Side-chain swaps in a minibinder for bacteriohemerythrin

The target, bacteriohemerythrin: MALIAWRKAFEIGIEAVDHEHRELIELINQLHERLGEGATRETVAEFLGEIHAGISAHFALEERVMRELEYDEYADHKEDHETLLDDIRDIMDAFEEGSYADFEADLGAQLETWFSGHFRTKDARLHTFLHDRGM

The starting binder, 73 residues long: SEEEEEKEEKQLILKYLAKLYAADQLLFKIIAIAVSGNGEEAAEELEEALEEFEEVIEEAKEAFEEIVEARNQ

Predicted structure:
Amino acid sequence: MALIAWRKAFEIGIEAVDHEHRELIELINQLHERLGEGATRETVAEFLGEIHAGISAHFALEERVMRELEYDEYADHKEDHETLLDDIRDIMDAFEEGSYADFEADLGAQLETWFSGHFRTKDARLHTFLHDRGM
Amino acid sequence: SEEEEEKEEKQLILKYLAKLYAADQLLFKIIAIAVSGNGEEAAEELEEALEEFEEVIEEAKEAFEEIVEARNQ
Repeated sequence: MALIAWRKAFEIGIEAVDHEHRELIELINQLHERLGEGATRETVAEFLGEIHAGISAHFALEERVMRELEYDEYADHKEDHETLLDDIRDIMDAFEEGSYADFEADLGAQLETWFSGHFRTKDARLHTFLHDRGM
Repeated sequence: SEEEEEKEEKQLILKYLAKLYAADQLLFKIIAIAVSGNGEEAAEELEEALEEFEEVIEEAKEAFEEIVEARNQ
């Protein structure tokens, strides 16, 4: 019934991380179900707010580890994280102002574009950092 | 030496972070599919993304276990 059934293969074995991933997947399932049922604008905004909070918590975990490792691109990563969260907030505000159908496409496109760009750029920096240290 | 051990642990943690970040990318791709996709093509796209997520999660798990093993030595 759910779009995404939780699988044991999704588990890393770190309670905090597995919990955050479970919560995000459950929120994804609820949002998808509500969109398919013609959800009220208020209901969709509520789920987007919960997804925003989940993403923020997940980024905080990453940032904590980066600070503890003294990762030299930490400030750039944090800034990218803050920009995404601000962009999602702006999309949520625009959605509340009346653009429902365009909002769905805009959210998906912005997430895909940002995360693809963020992953490619920051992963390349992290890979180079590790390579320079013999990894 | 103590300096070499610290560098090795830091590299293991960074390897774990790289895998976790790749998993995050796939999770957010899954969000995008769930928000905007419908029908058979979207279902196929979703399953492919979920399989990739499983693979990267397994890699993250292995990387984390290496950190635990290094700390127990």

The binder lays two helices against the target. Helix 1 runs along a largely nonpolar surface that includes target Ile28, Phe59, Val65 and Phe115, while helix 2 covers the target's N-terminal stretch from Leu3 to Ile14. All structures and outcomes here come from computer prediction, and none has been measured. Each round makes one or two swaps in the baseline, the best binder so far.

Round 1 makes L17F and S36K in helix 1, where Leu17 rests on target Val65 and Ser36 grazes target Glu104. Computed binding goes up, and both swaps are kept. Phe17 reaches target Val65, Met66, Leu69 and Tyr71, while Lys36 forms a salt bridge with target Glu112. Broader nonpolar packing, the charge pair or both could be responsible.

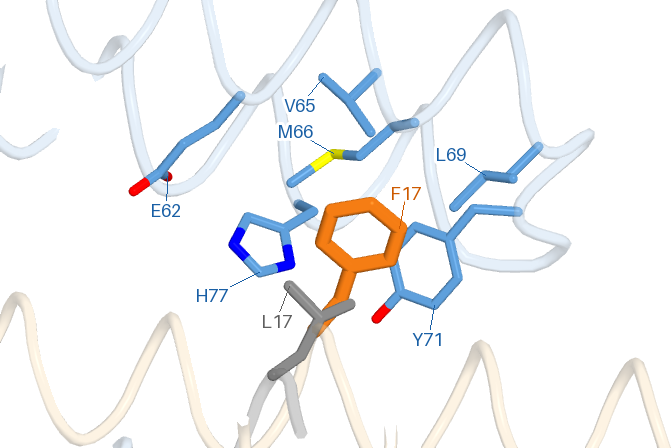
L17F near target Val65, Met66, Leu69 and Tyr71, with the old side chain gray, the new one orange and target residues blue. The close-ups each come from a single predicted structure, whose polar contacts are dashed; the description keeps to bonds found in a majority of the models.

Round 2 tries A34V in helix 1, at an alanine whose backbone hydrogen-bonds to target His32. The result is a predicted gain, and Val34 joins the baseline. Its branched side chain meets target Leu31 and His32, probably filling space that a methyl group leaves open.

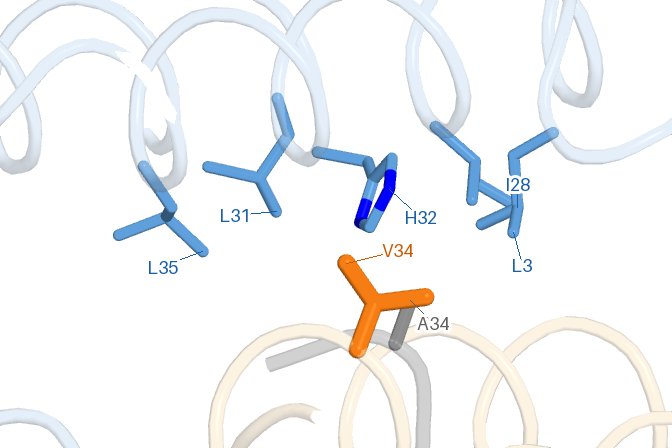
A34V beside target Ile28, Leu31 and His32.

Round 3 pairs L20Y in helix 1 with A60I in helix 2. Leu20 lies against target Glu62, and Ala60 just reaches target Ile12. Computed binding drops sharply, so the baseline stands. Tyr20 adds contact with target Val17, and Ile60 presses on Ile12. These added contacts do not explain the loss.

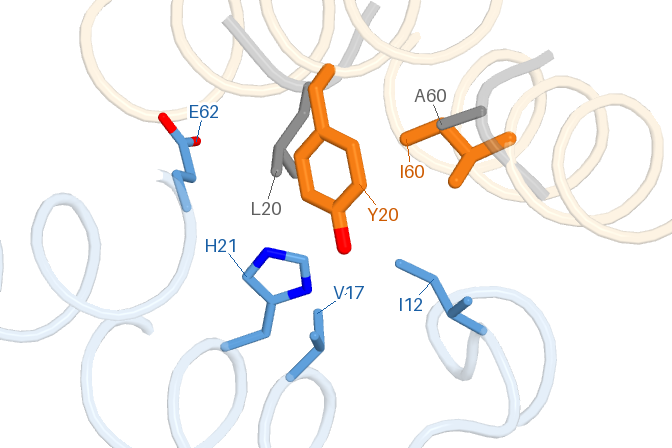
L20Y and A60I with target Ile12, Val17 and Glu62.

Round 4 combines V35N and I57F. Val35 sits among target Leu107, Gly108 and Leu111, and Ile57, in helix 2, touches target Phe10 and Ile12. The predicted loss is large, and both swaps are discarded. The binder can no longer be placed reliably. A polar amide in a nonpolar patch, or an oversized ring at 57, may be the cause.

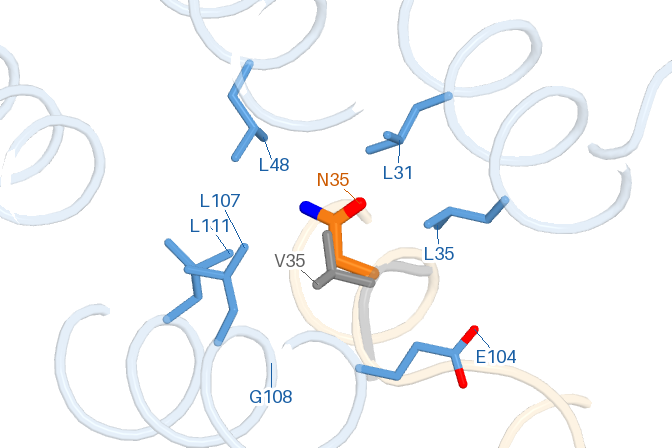
V35N laid onto the earlier design's pose, near target Leu107, Gly108 and Leu111.

In round 5, K61M replaces a helix 2 lysine that leans on target Ile12. The swap is predicted to impair binding and is dropped. Met61 still touches Ile12, so packing offers no clear reason, though a charged tip may better suit a spot near target Glu11.

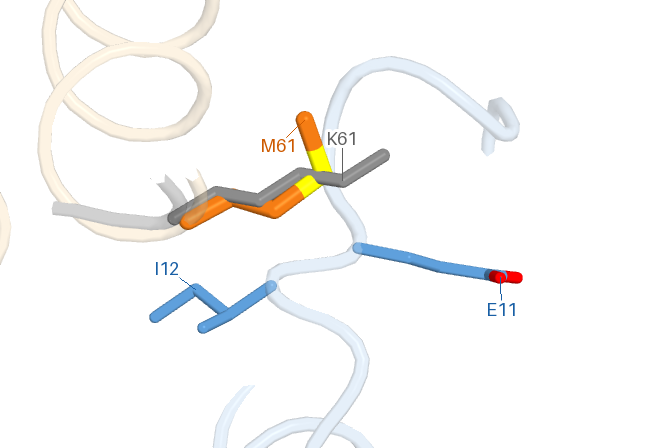
K61M next to target Glu11 and Ile12.

Round 6 makes F53Y and E54D in helix 2. Phe53 contacts target Phe10, while Glu54 lies on target Ala9 and Phe10 and pairs with target Arg7. Computed binding goes far down, and neither is kept. Tyr53 retains Phe10, but Asp54 holds only the salt bridge. The shorter acid's lost packing could matter, as could the cost of burying a tyrosine hydroxyl.

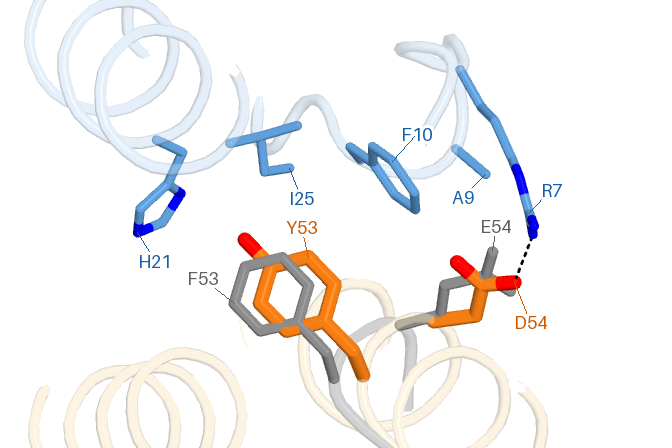
F53Y and E54D with target Arg7, Ala9 and Phe10.

Round 7 tests Y16L, at a helix 1 tyrosine resting on target Ile14. A predicted loss leaves Tyr16 in place. Leu16 scarcely reaches Ile14, which suggests that the ring's length is needed to span the gap.

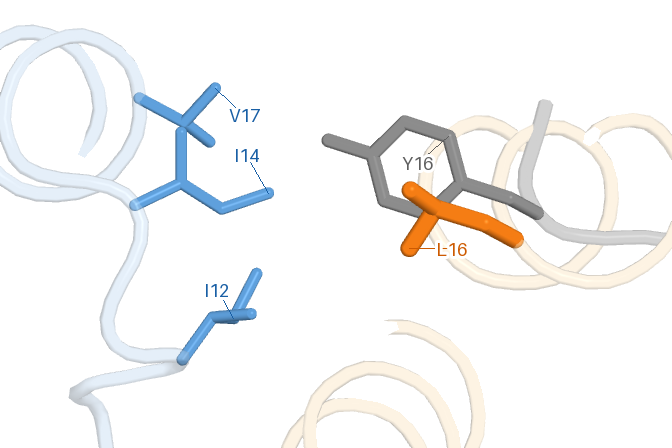
Y16L near target Ile12, Ile14 and Val17.

Round 8 introduces F53L and K61Y, whose original side chains touch target Phe10 and Ile12, respectively. The pair is predicted to impair binding severely and is set aside. No dependable bound arrangement emerges, so there are no new contacts to read, and neither swap can be singled out.

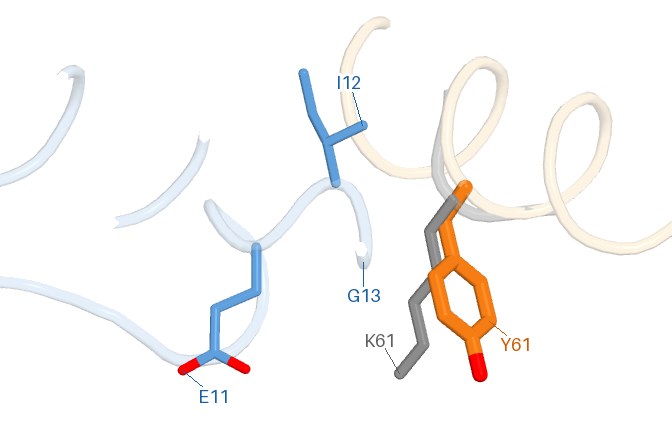
K61Y with target Glu11, Ile12 and Gly13.

Round 9 makes I13R and A32I in helix 1. Ile13 contacts target Leu69 and Tyr71, and Ala32 fits against target Leu111 and Glu112. Computed binding goes down, and the baseline stays. The binder shifts, leaving Arg13 without a steady partner and Ile32 only brushing target Phe115. Lost nonpolar packing at 13 or crowding at 32 is plausible.

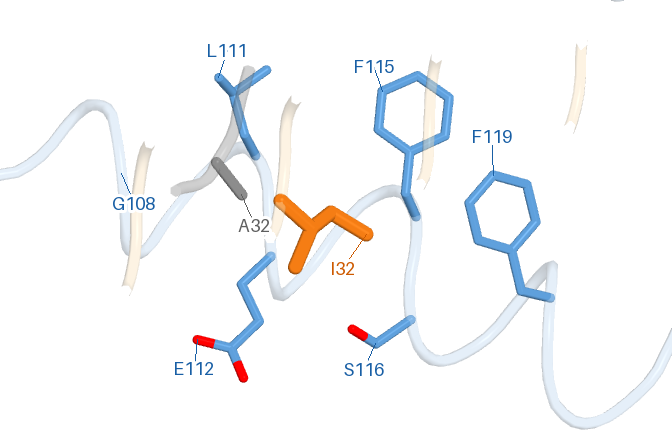
A32I among target Leu111, Glu112 and Phe115.

Round 10 brings I31L in helix 1 and F64W in helix 2. Ile31 meets target Ile28 and Ile51, and Phe64 covers target Ile14. Together they are predicted to improve binding, and both carry forward. Each keeps its partners, while binder Val34 gains target Leu3 and Ile28. A better-fitting leucine or a wider ring may account for the gain.

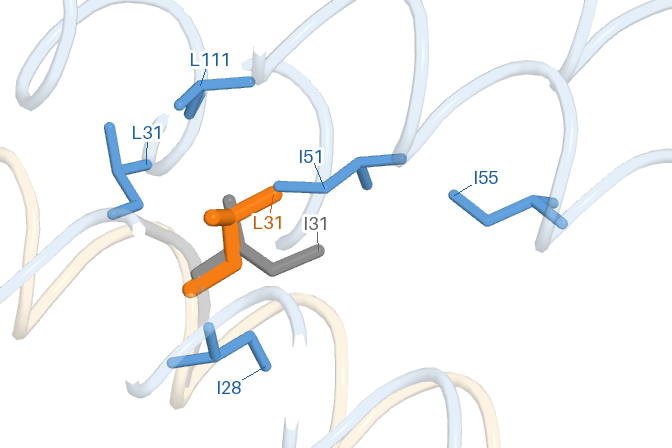
I31L beside target Ile28, Ile51 and Leu111.

Round 11 tries L14E and A60V. Leu14, in helix 1, touches target Tyr71, Phe129 and Leu130, and Ala60 touches target Ile12. Computed binding hardly moves, so neither is adopted. Glu14 keeps Tyr71 and Phe129, and Val60 stays on Ile12. Position 14 may be exposed enough to accept a charge.

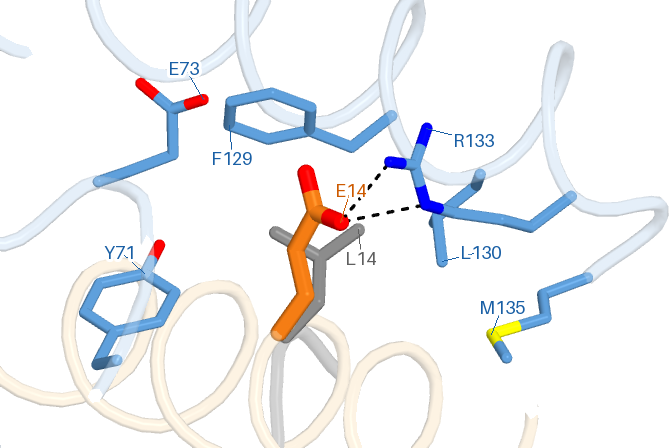
L14E near target Tyr71, Phe129 and Leu130.

Round 12 makes L50V and I57S in helix 2. Leu50 rests on target Ile4, and Ile57 on target Phe10, Glu11 and Ile12. A predicted gain puts both into the baseline. Val50 touches Ile4 and Phe10, Ser57 hydrogen-bonds to the backbone of Phe10, and binder Tyr16 gains a hydrogen bond to the backbone of Ile12. Smaller side chains may let this stretch of target settle closer, though their separate effects are unknown.

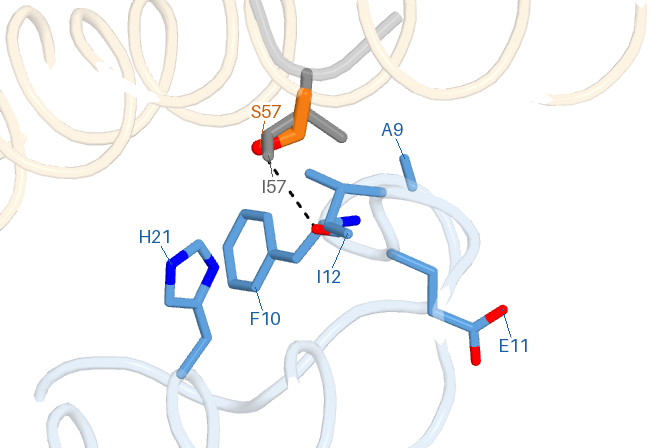
I57S with target Phe10, Glu11 and Ile12.

Round 13 combines A22L and A32V in helix 1. Ala22 has no lasting target contact, while Ala32 adjoins target Leu111 and Glu112. Predicted binding is about level, and both alanines remain. Leu22 finds target Leu126 and Val32 adds target Phe115, a reminder that extra contact need not bring a benefit.

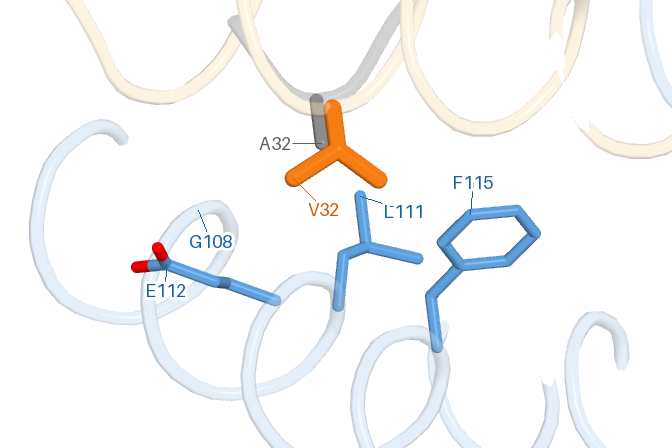
A32V among target Leu111, Glu112 and Phe115.

Round 14 tests E52D and A60R in helix 2. Glu52 has no regular partner on the target, and Ala60 sits on target Ile12. The pair brings a large predicted loss and is rejected. Asp52 stays free, while Arg60 hydrogen-bonds to the backbone of target Phe10. The binder moves, and its Tyr16 loses the bond to Ile12. The bulky arginine is the likelier cause, but it is not tested alone.

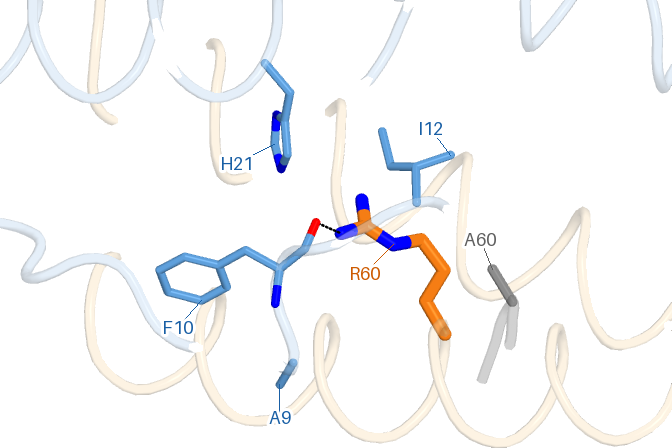
A60R near target Ala9, Phe10 and Ile12.

In round 15, F17L returns leucine to the position where phenylalanine contacts target Val65, Met66, Leu69 and Tyr71. Computed binding falls, so Phe17 stays. Leu17 holds only Met66 and Tyr71, and binder Ile13 loses Tyr71. This single swap supports a role for the ring itself, probably in covering the whole patch.

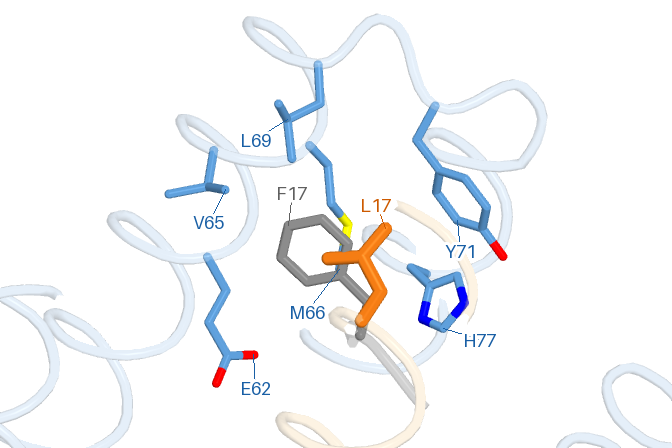
F17L with target Val65, Met66, Leu69 and Tyr71.

Round 16 makes L14A, at a leucine that now contacts only target Tyr71. Predicted binding is essentially unchanged, and the baseline keeps leucine. Ala14 merely skims Tyr71, so, as round 11 also suggests, this side chain seems to contribute little.

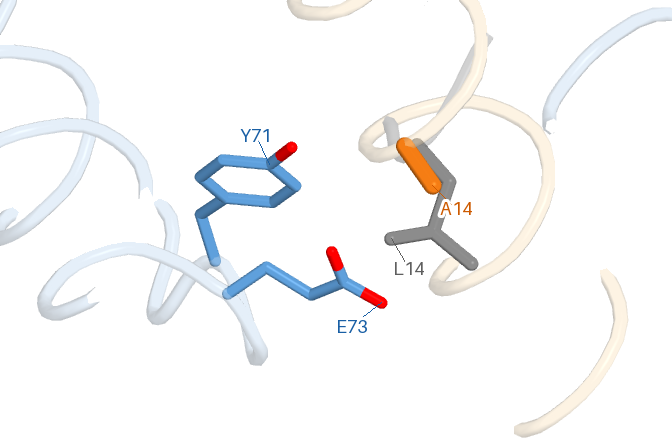
L14A beside target Tyr71 and Glu73.

Round 17 pairs A22L with Q25E in helix 1. Ala22 lacks a steady partner, and Gln25 lies against target Phe115 and Phe119. There is no clear predicted gain or loss, and neither is retained. Both new residues touch Phe119, and Glu25 gives up Phe115 while hydrogen-bonding to target His118. These changes may be minor or may cancel.

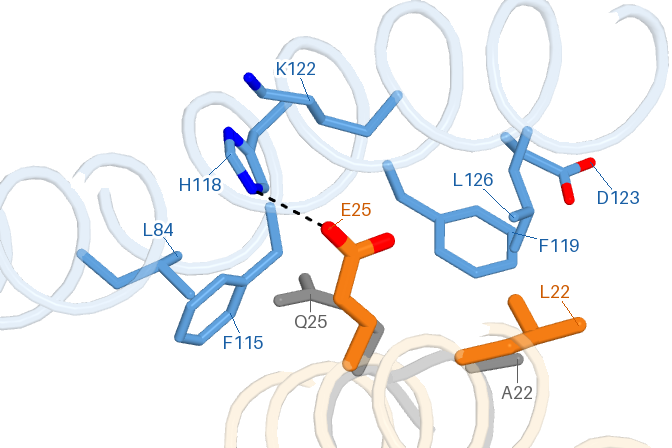
A22L and Q25E near target Phe115, His118 and Phe119.

Round 18 applies Q25E alone to the same glutamine on target Phe115 and Phe119. Computed binding holds steady, as does the baseline. Glu25 keeps only Phe119, suggesting that this position tolerates either the amide or the similarly shaped acid.

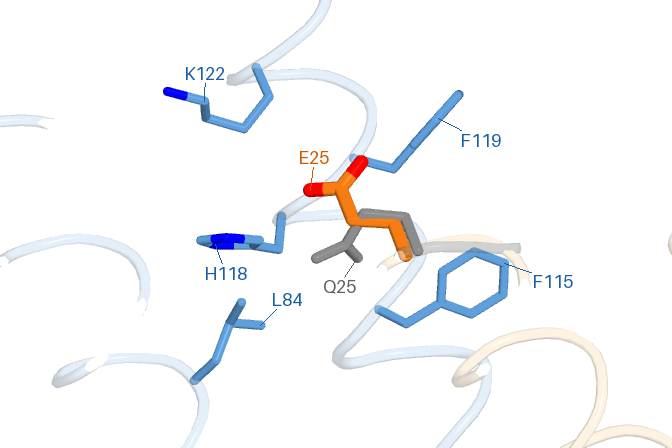
Q25E with target Phe115, His118 and Phe119.

The best design is the baseline from round 12, carrying L17F, I31L, A34V, S36K, L50V, I57S and F64W. Its predicted binding is far better than the starting binder's, and its interface is modelled with confidence.

Its sequence: SEEEEEKEEKQLILKYFAKLYAADQLLFKILAIVVKGNGEEAAEELEEAVEEFEEVSEEAKEAWEEIVEARNQ

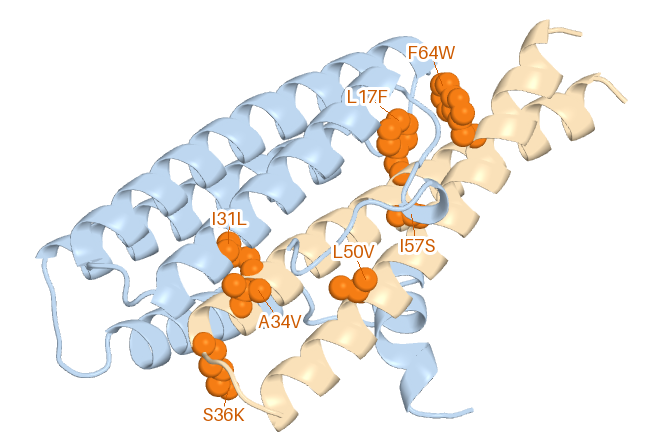
The final complex, with the target pale blue, the binder pale orange and the side chains that differ from the start as orange spheres.

Against this target, the predictions favor a mostly nonpolar face on helix 1. The best evidence is for aromatic rings at binder positions 16, reaching target Ile12 and Ile14, and 17, covering the patch around target Val65, and for valine at 34 beside target His32. Ile13, Leu20, Leu31, Val35 and Lys36, which pairs with target Glu112, also line this face, but are tested only in paired swaps. Binder Phe28 lies against target Ile55, Phe59 and Trp114, and binder Asp24 hydrogen-bonds to target His21 and His58, though neither is varied.

On helix 2, the favored combination surrounds target Phe10 with small Val50 and Ser57, aromatic Phe53, and a Glu54 long enough to pack while pairing with target Arg7. Binder Lys61 forms a salt bridge with target Glu11, and binder Trp64 covers target Ile14. Binder positions 14, 22 and 25 appear tolerant. The predictions argue against leucine at 16 or 17 and methionine at 61. Less certainly, since the evidence comes from pairs, they discourage polar residues at 13 or 35, changes at 53 or 54, rings at 20, 57 or 61, and side chains larger than valine at 32 or 60.